# Side-chain recognition between a minibinder and LolA

The target is the cell envelope biogenesis protein LolA from Alphaproteobacteria, a member of the family that carries lipoproteins across the periplasm. The site lies mainly on its β-strands, where nonpolar side chains sit alongside aspartates, and extends into loops bearing several arginines.

Target sequence: MNRRHLLLAGLIGLLPAMAQAQALSGAQRTAAIASLTQSINAITRIQGRFLQTNPDGSTVGGRFWLQRPGKVRFEYDAPSPLLLISDGATVSLQDRRLRTTDRYPLRKTPLYFLLKANVSLEKDVLVSGVEKRGGMTIMAVRDKARQADGELTIIYDDTANQLREWAIADRQGRVTRVRLVEANTGAAISQSLFATPGPTRKYDPKN

The binder is a helical miniprotein of 80 residues that meets the site chiefly through its fourth helix.

Starting binder sequence: MSALMELFEIFSKFEGSDEELREEFKKFIAKVDVDDNEILRELKATAKSPDDLFEKVKDAYRDYKWNVILGFRGKYDDFQ

Folding the sequences together gives this model.
């Protein structure tokens, strides 16, 4: 077995007593899946800042731009050397310290189910759980076609009608959380932000 | 924290040249006990030289970053 999954212990154990969570079943579950599917498909663009919490408990923030279908840009704050860009089909991860750029198909990542055109959660994923908590819908999904590994948890604010957070868990329960903060859905996004990165360039970590 | 994860922390925080990183790597490897991560043991056993070991560990680190960020399963994904 060469699979290794990141444990949730350092992060999820910090979820204090939230408002009462309700696990949904039956008609309530079906309605929540349909509603979240509609809400995700209505997202055209979001930009702002993100906060990432890694499985080891360390944190890093940055700026992000997301435009459906398929486009994202994550600029990690200094001193992190990372730049992540999806151009709609291919995700590129640039490490400016090591001077590397790695590429993978977007459709093999759990984020594909937030970013693909015409998301159908009923058809595309296995829904392992749906909860309502404090005006949030929390839904855990896995790729039904088994092209992407891991489990994606989506946290959607039903009151504000806004995507707030996602988490990616491996088979061993290790979790990376990404929380979207200062999100803006109205501002235009320059398409040049989603262009594949060029050759590695020197990065100034003071930004 | 395993020796492999300590190496990954060094790689993630290092702000020098590739040559300086290679020297930091060699210093660290010289101090490693037999109580290693299984991946690092395999890499040591198959590496043809200290420089080859450095490149193999760097490749494992690239897979680790993808695993952390996207849950993507690369060549190496059993990190402890």
């Amino acid at each position: 077995m060469n699979r290794r999954h990141l444990l949730l212990a350092g992060l999820i154990g910090l979820l204090p007593a939230m408002a009462q969570a309700q696990a949904l079943s039956g008609a309530q579950r079906t309605a929540a899946i349909a509603s979240l599917t509609q809400s995700i498909n209505a997202i055209t663009r979001i930009q702002g800042r993100f906060l990432q919490t890694n499985p080891d408990g360390s944190t890093v923030g940055g700026r992000f731009w997301l435009q459906r279908p398929g486009k994202v840009r994550f600029e990690y704050d200094a001193p992190s050397p990372l730049l992540l860009i999806s151009d709609g089909a291919t995700v590129s991860l640039q490490d400016r310290r090591l001077r590397t750029t790695d590429r993978y198909p977007l459709r093999k990542t759990p984020l594909y189910f937030l970013l693909k055109a015409n998301v159908s959660l009923e058809k595309d994923v296995l829904v392992s759980g749906v909860e309502k908590r404090g005006g949030m819908t929390i839904m855990a999904v896995r790729d039904k076609a088994r092209q992407a590994d891991g489990e994606l948890t989506i946290i959607y604010d039903d009151t504000a009608n806004q995507l707030r957070e996602w988490a990616i868990a491996d088979r061993q329960g290790r979790v990376t959380r990404v929380r979207l903060v200062e999100a803006n859905t109205g501002a235009a996004i320059s398409q040049s932000l989603f262009a594949t990165p060029g050759p590695t360039r020197k990065y100034d970590p003071k930004n | 924290m395993s020796a492999l994860m300590e190496l990954f922390e060094i790689f993630s925080k290092f702000e020098g040249s590739d040559e300086e990183l290679r020297e930091e790597f060699k210093k660290f490897i010289a101090k490693v006990d037999v109580d290693d991560n299984e991946i690092l043991r395999e890499l040591k056993a198959t590496a043809k030289s200290p420089d080859d070991l450095f490149e193999k560990v760097k490749d494992a680190y690239r897979d680790y970053k993808w695993n952390v960020i996207l849950g993507f399963r690369g060549k190496y994904d059993d990190f402890q």

All structures and outcomes here are computed predictions, and none has been measured. Each design mutates the working design, the best sequence so far, and is compared with it.

## 1. S12W

Binder S12, in helix 1, makes a backbone hydrogen bond to target R97. The predicted result of S12W is essentially no change from the working design, so serine stays.

Tryptophan only grazes target N54, L82 and R97. Binder F11 gains a backbone hydrogen bond to R97 and binder E15 meets target P79, while binder E9 comes near the like charge of target D56. These small adjustments may offset one another.

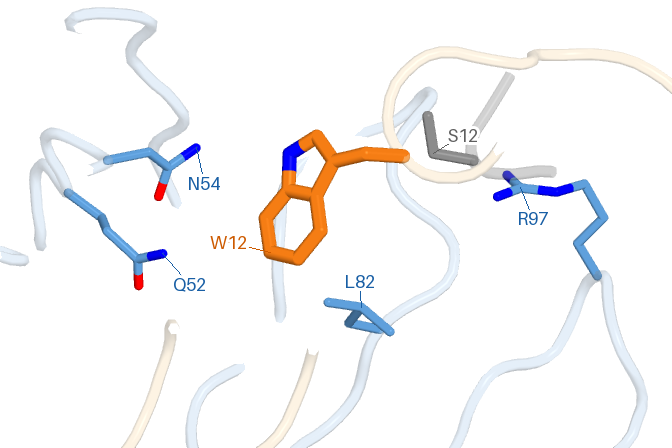
S12W with target Q52, N54, L82 and R97, showing the old side chain in gray, the new one in orange and target residues in blue. Throughout, dashed lines are the polar contacts of just the one model drawn; only those that persist from model to model count as bonds in the text.

## 2. D77G

Binder D77 lies in the loop after helix 4, in marginal contact with target R174. Under D77G, the computed affinity hardly moves, and the mutation is set aside.

Glycine makes no lasting contact. An aspartate near an arginine can look important, but this loose pairing apparently contributes little.

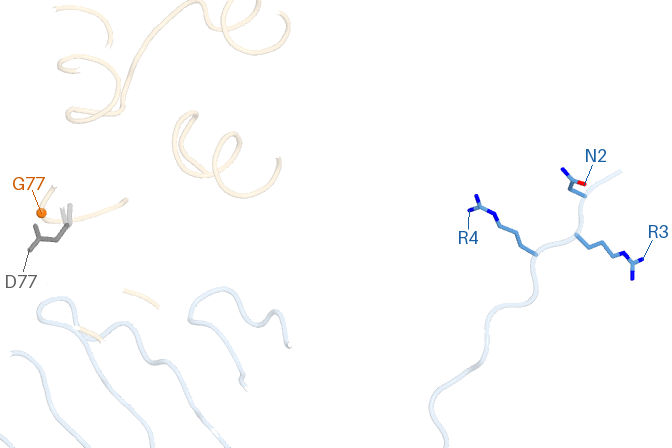
D77G, shown with target N2, R3 and R4.

## 3. R62E

Binder R62, in helix 4, rests against target D102 and forms a salt bridge with it. Judged against the working design, the R62E variant's predicted hold on the target is far looser. Arginine stays.

The variant cannot be placed reliably on the target, so its contacts are unknown. The likely cause is charge reversal, which would put one carboxylate beside another and turn attraction into repulsion.

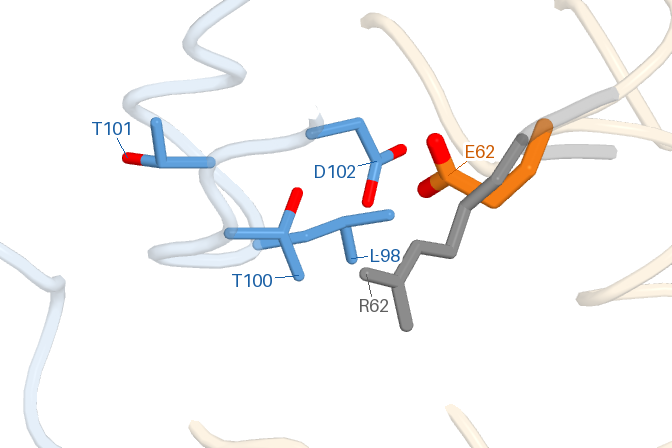
R62E, shown with target L98, T100, T101 and D102.

## 4. R62L

R62L replaces the same binder arginine, the partner of target D102, with an uncharged side chain. Taken alone, this variant is expected to bind less tightly than the working design, and it is dropped.

Again the binder's placement is uncertain. Leucine can pack but cannot pair with a carboxylate. The milder penalty than with glutamate fits the loss of an attraction without an added repulsion.

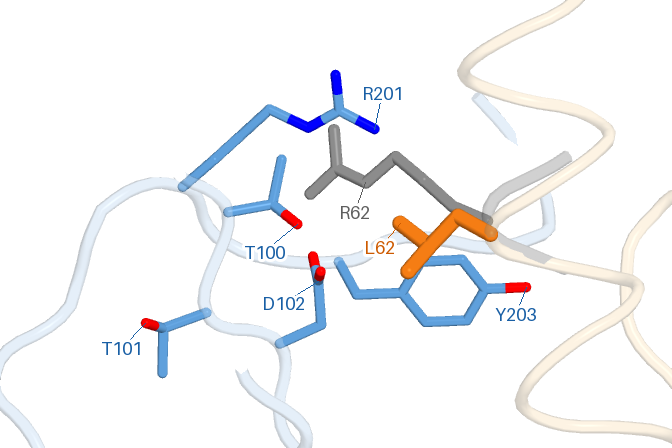
R62L, shown with target T100, T101, D102, R201 and Y203.

## 5. K27E

Binder K27 sits in helix 2 and has no persistent target contact. Swapped into the working design, K27E leaves predicted binding about the same and is not adopted.

Glutamate finds no partner either. A charge reversal probably matters little here because neither charge engages the target.

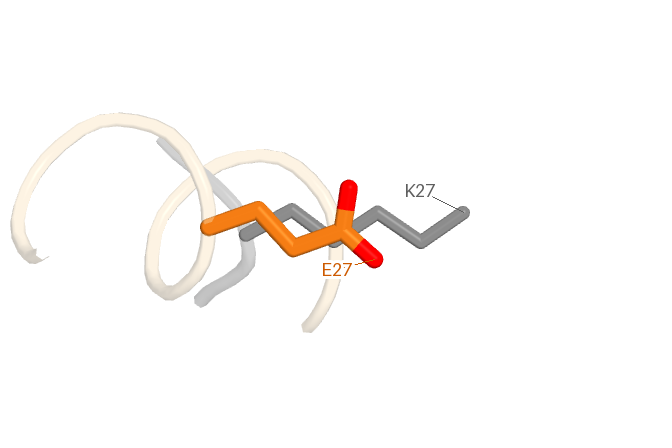
K27E, with no target residue close enough to be drawn.

## 6. D77P

D77P puts proline in the binder's final loop, where aspartate brushes target R174. The modelled outcome is a near tie with the working design, which keeps aspartate.

Proline lightly touches target Q172 and R174, and binder L70 gains contact with target T109. Since flexible glycine and constrained proline fare alike, this design seems to ask little of position 77.

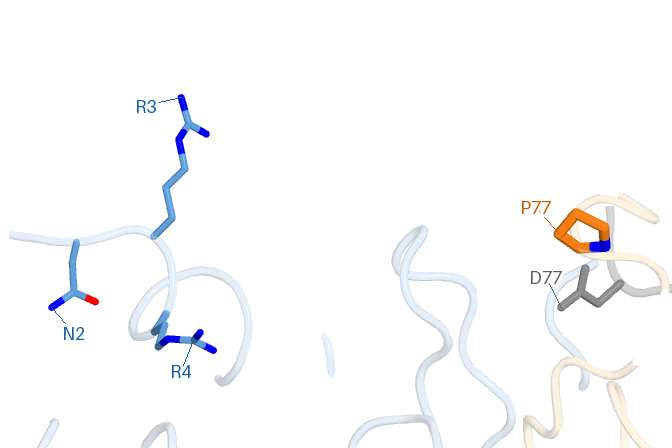
D77P, shown with target N2, R3 and R4.

## 7. Y61Q

Binder Y61, in helix 4, lies against L98 in a target loop. Under Y61Q, predicted affinity falls steeply, so tyrosine is retained.

No dependable bound arrangement emerges. An aromatic ring offers a leucine a broad nonpolar face, which the narrower, polar glutamine presumably cannot supply.

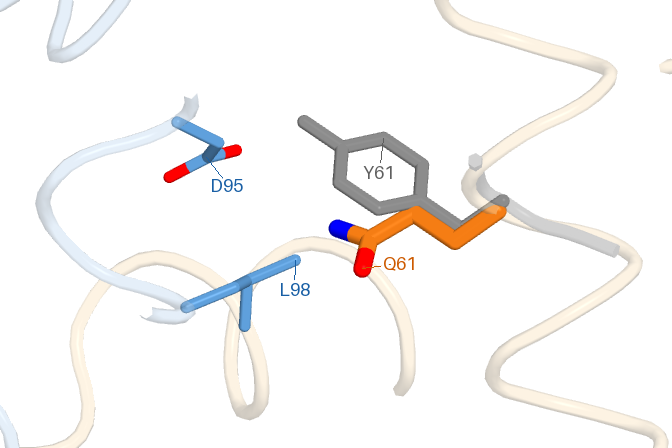
Y61Q, shown with target D95 and L98.

## 8. K65R

Binder K65, in helix 4, forms a salt bridge with target D95. Judged against the working design, the K65R variant's computed hold is firmer, and it becomes the new working design.

Arginine bridges to both D95 and D102 of the target and presses against L93 and D95. Farther along, binder D77 gains a backbone hydrogen bond to target Q172. Lysine already supplies a positive charge, so the gain plausibly comes from shape, with the longer, flat-ended side chain fitting this mixed acidic and nonpolar surface better.

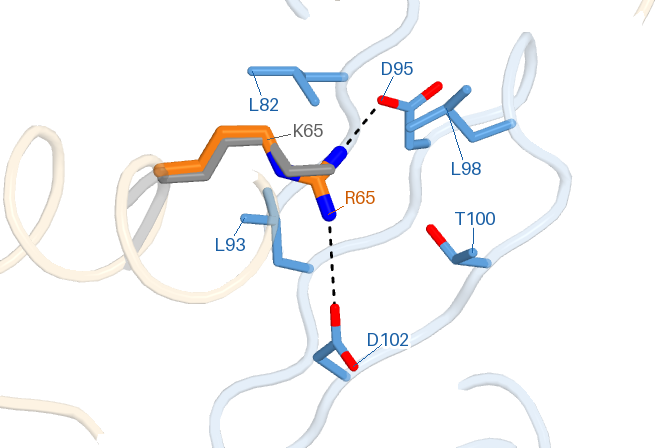
K65R, shown with target L82, L93, D95, L98, T100 and D102.

## 9. S12W

With R65 in place, binder S12 still makes its backbone hydrogen bond to target R97. On its own, S12W is predicted to give binding about as tight as the working design's, and it is not carried forward.

Tryptophan now settles on target L82. Binder F14 and E15 pack against target R97 and P79, respectively, and binder E19 forms a salt bridge with target R99. The contacts do not explain why these additions bring no gain, although losing the hydrogen bond at position 12 may count against them.

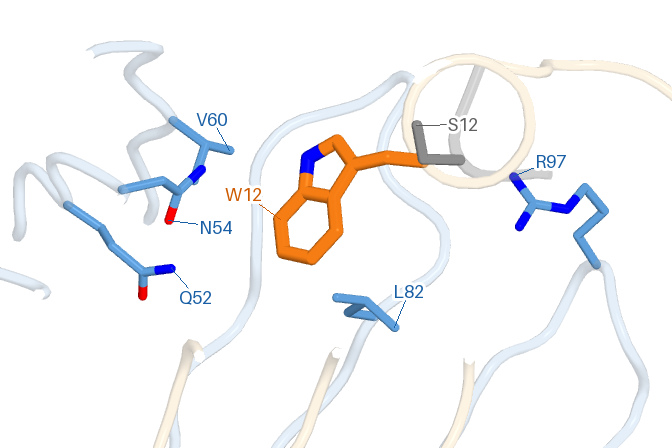
S12W, shown with target Q52, N54, V60, L82 and R97.

## 10. Y61A

Y61A trims the binder tyrosine that covers target L98 down to a methyl group. Swapped into the working design, it severely impairs predicted binding and is rejected.

The binder has no well-defined position on the target. Alanine favors helices and adds no polar group, so the missing ring is the likeliest cause, as with glutamine.

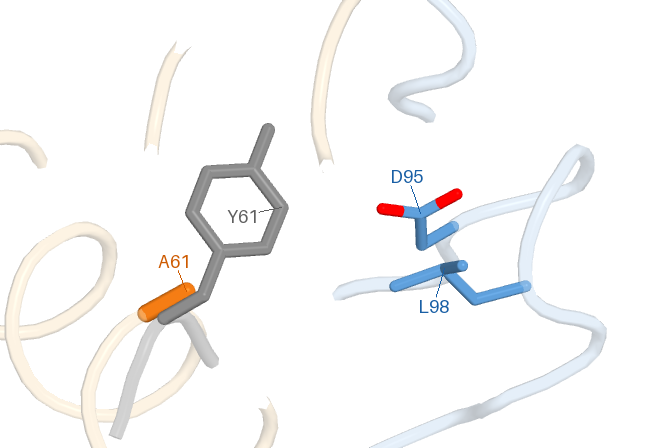
Y61A, shown with target D95 and L98.

## 11. W66M

Binder W66, in helix 4, spreads across target strand residues V91, L93, D102, R103 and Y104. The predicted result of W66M is an improvement on the working design, and the mutation is kept alongside K65R.

Methionine touches a smaller patch, target L93 and D102. Binder R62 gains packing against D102, and binder F79 makes a backbone hydrogen bond to target R174. A slim, flexible side chain may let the helix seat more comfortably than the rigid indole does, so a wide footprint need not mean a good fit.

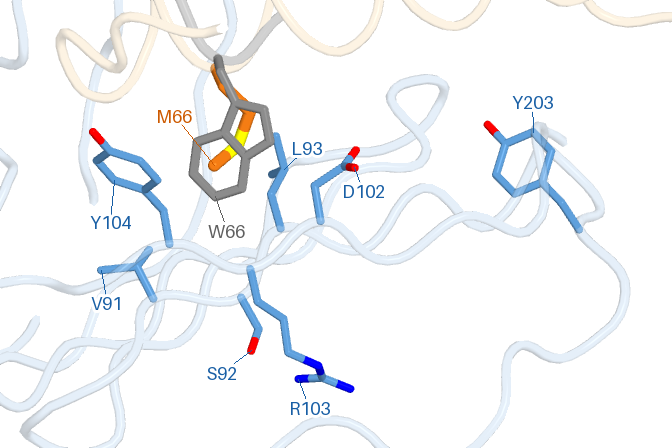
W66M, shown with target V91, L93, D102, R103 and Y104.

## 12. F72P

Binder F72, in the loop just beyond helix 4, leans on target Y104. Under F72P, modelled affinity moves upward, and the working design becomes K65R/W66M/F72P.

Proline nestles against a different patch, target D149, G150, D170 and R171. Binder R73 leaves target D149 and the like charge of R171 and takes over the contact with Y104. Binder I69 replaces binder L70 against target L84, and binder D77 meets target R171. Proline's restricted backbone probably redirects the loop, and the benefit may lie in this whole rearrangement.

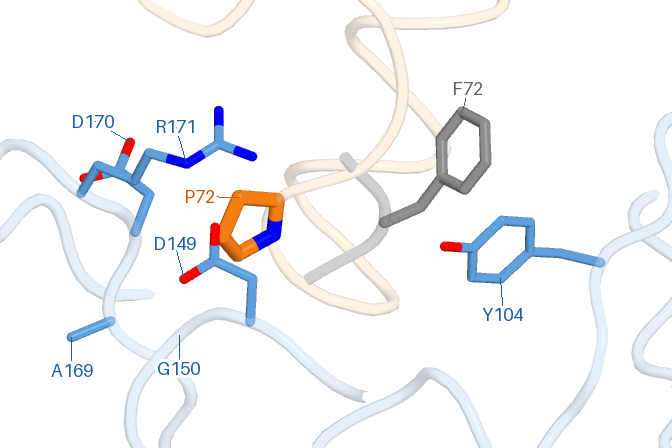
F72P, shown with target Y104, D149, G150, A169, D170 and R171.

## 13. Y61A

In the rearranged interface, binder Y61 still rests on target L98. Judged against the working design, the Y61A variant's predicted grip is much looser, and tyrosine stays.

Alanine makes no stable contact. The binder's tail also suffers: D77 leaves target R171, while D78 loses its salt bridge and Q80 its packing with target R174. These distant losses suggest that the ring helps position the binder as a whole.

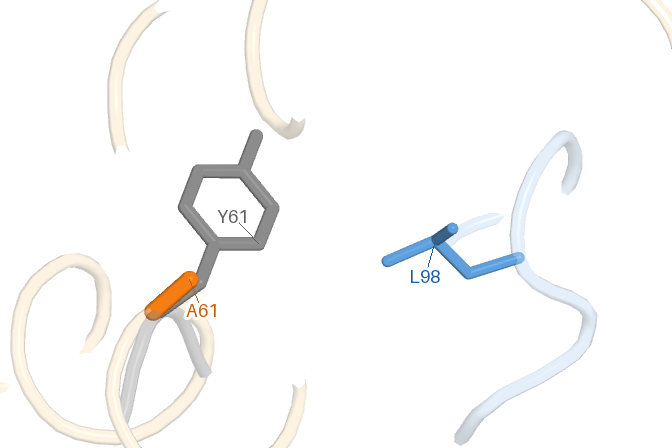
Y61A, shown with target L98.

## 14. R65Q

Binder R65 now packs against target L82, L93 and D95 and keeps a salt bridge to D95. Taken alone, the R65Q variant is expected to bind about as tightly as the working design, which retains arginine.

Glutamine only skims target L82 and L93, while binder M66 gains contact with target Y104. The salt bridge thus appears dispensable in this setting, despite arginine's earlier advantage over lysine. The interface containing M66 and P72 may depend less on position 65, or the new methionine contact may compensate.

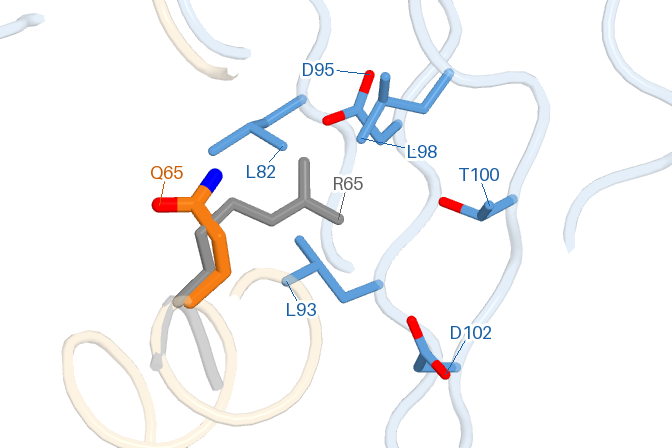
R65Q, shown with target L82, L93, D95, L98, T100 and D102.

## 15. I69Y

Binder I69, in helix 4, sits against the target's strand leucines L84 and L93. Introduced into the working design, I69Y weakens computed binding and is discarded.

Tyrosine keeps both partners and also reaches target Q52, Y76 and L82. Binder R65 and D77 gain hydrogen bonds to target T100 and R174, respectively, and binder L70 shifts from target T109 to L84. However, binder V68 loses its packing against target T176, and binder D78 its salt bridge to R174. The larger ring seems to win its contacts by disturbing the fit of its neighbors.

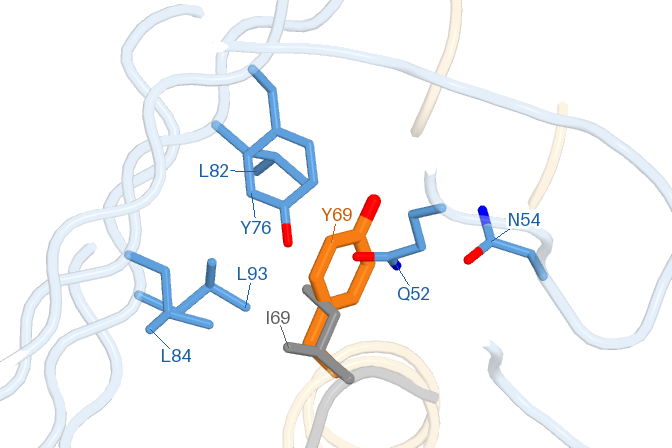
I69Y, shown with target Q52, N54, Y76, L82, L84 and L93.

## 16. E15I

Binder E15, in the loop after helix 1, makes glancing contact with target P79 and R97. For E15I, the prediction is no appreciable change from the working design, so glutamate remains.

Isoleucine lies against P205, near the end of the target chain. This exchange of peripheral contacts is probably too minor to matter.

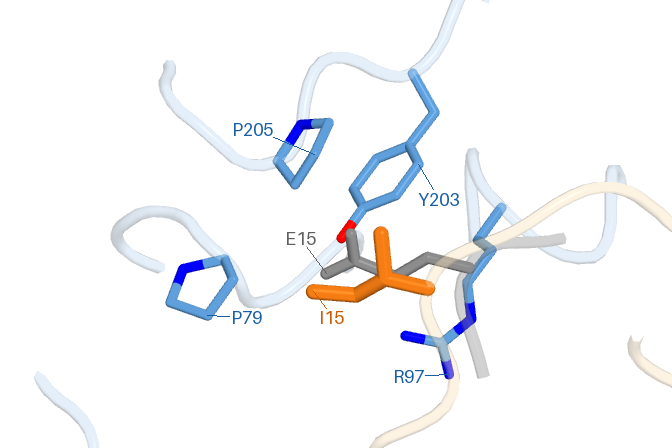
E15I, shown with target P79, R97, Y203 and P205.

## 17. K26R

Binder K26, in helix 2, has no regular partner on the target. Under K26R, predicted affinity stays about level, and the working design is unchanged.

Arginine likewise makes no sustained contact. As with position 27, this part of the binder appears to lie outside the interface.

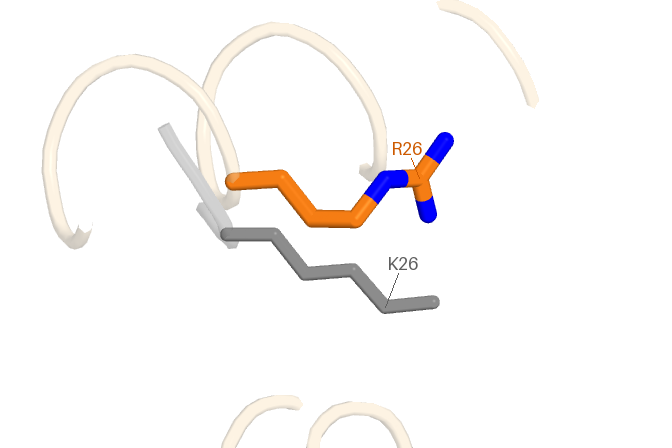
K26R, with no target residue near enough to be shown.

## 18. Y61Q

Y61Q replaces the binder ring that lies on target L98, this time with R65, M66 and P72 present. Against the working design, the variant's modelled hold is far looser, and the mutation is rejected.

Glutamine scarcely reaches L98. As with alanine, binder D77 loses target R171, and binder D78 and Q80 lose their interactions with target R174. A longer polar side chain apparently substitutes for the ring no better than a methyl group does.

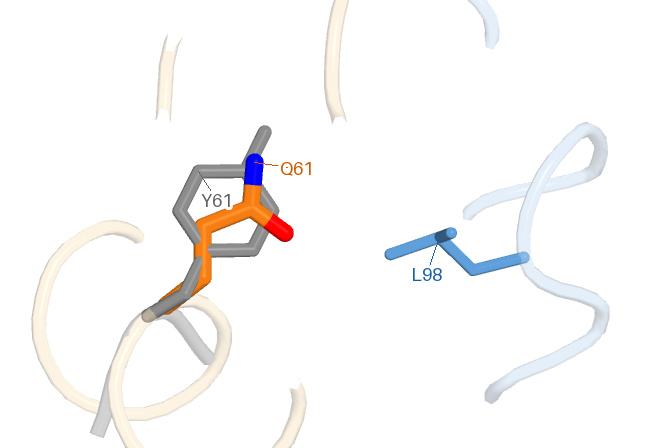
Y61Q, shown with target L98.

## The resulting binder

The best design overall is K65R/W66M/F72P. It is predicted to bind far better than the starting design, and its interface is modelled with confidence.

Final binder sequence: MSALMELFEIFSKFEGSDEELREEFKKFIAKVDVDDNEILRELKATAKSPDDLFEKVKDAYRDYRMNVILGPRGKYDDFQ

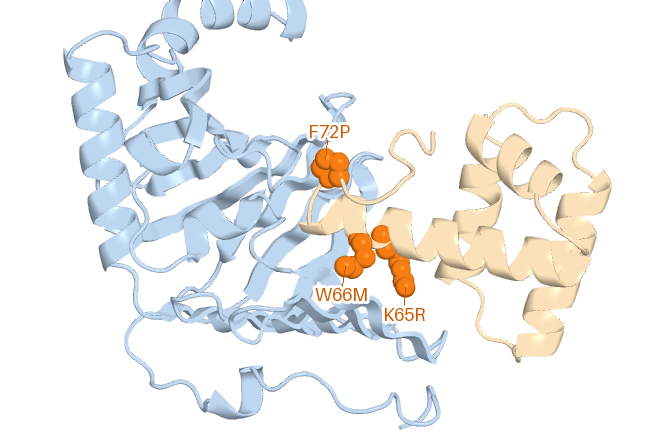
The whole final complex, with the target in pale blue, the binder in pale orange and the side chains that differ from the start as orange spheres.

## What LolA asks of a binder

The predictions favor a helix laid across the target's strands, with an aromatic ring at binder position 61 against target L98 and a positive side chain at 62 paired with target D102. Tyrosine and arginine fill these roles better than every replacement tried. At binder position 65, arginine is preferred to lysine, although glutamine does about as well in the final setting.

Over target L84 and L93, the predictions favor nonpolar side chains of moderate size: methionine over tryptophan at binder position 66, and isoleucine over tyrosine at 69. Beyond the helix they favor proline at 72, with a tail whose D77 and D78 pair with target R171 and R174. Those pairings are not tested directly, since the neutral mutations at 77 precede the loop's rearrangement. The mutations tried at binder positions 12, 15, 26 and 27 make little difference.

For predicted binding, the things to avoid are a small or polar replacement for the ring at 61, loss or especially reversal of the charge at 62, and bulky aromatics at 66 and 69, even when they touch more of the target.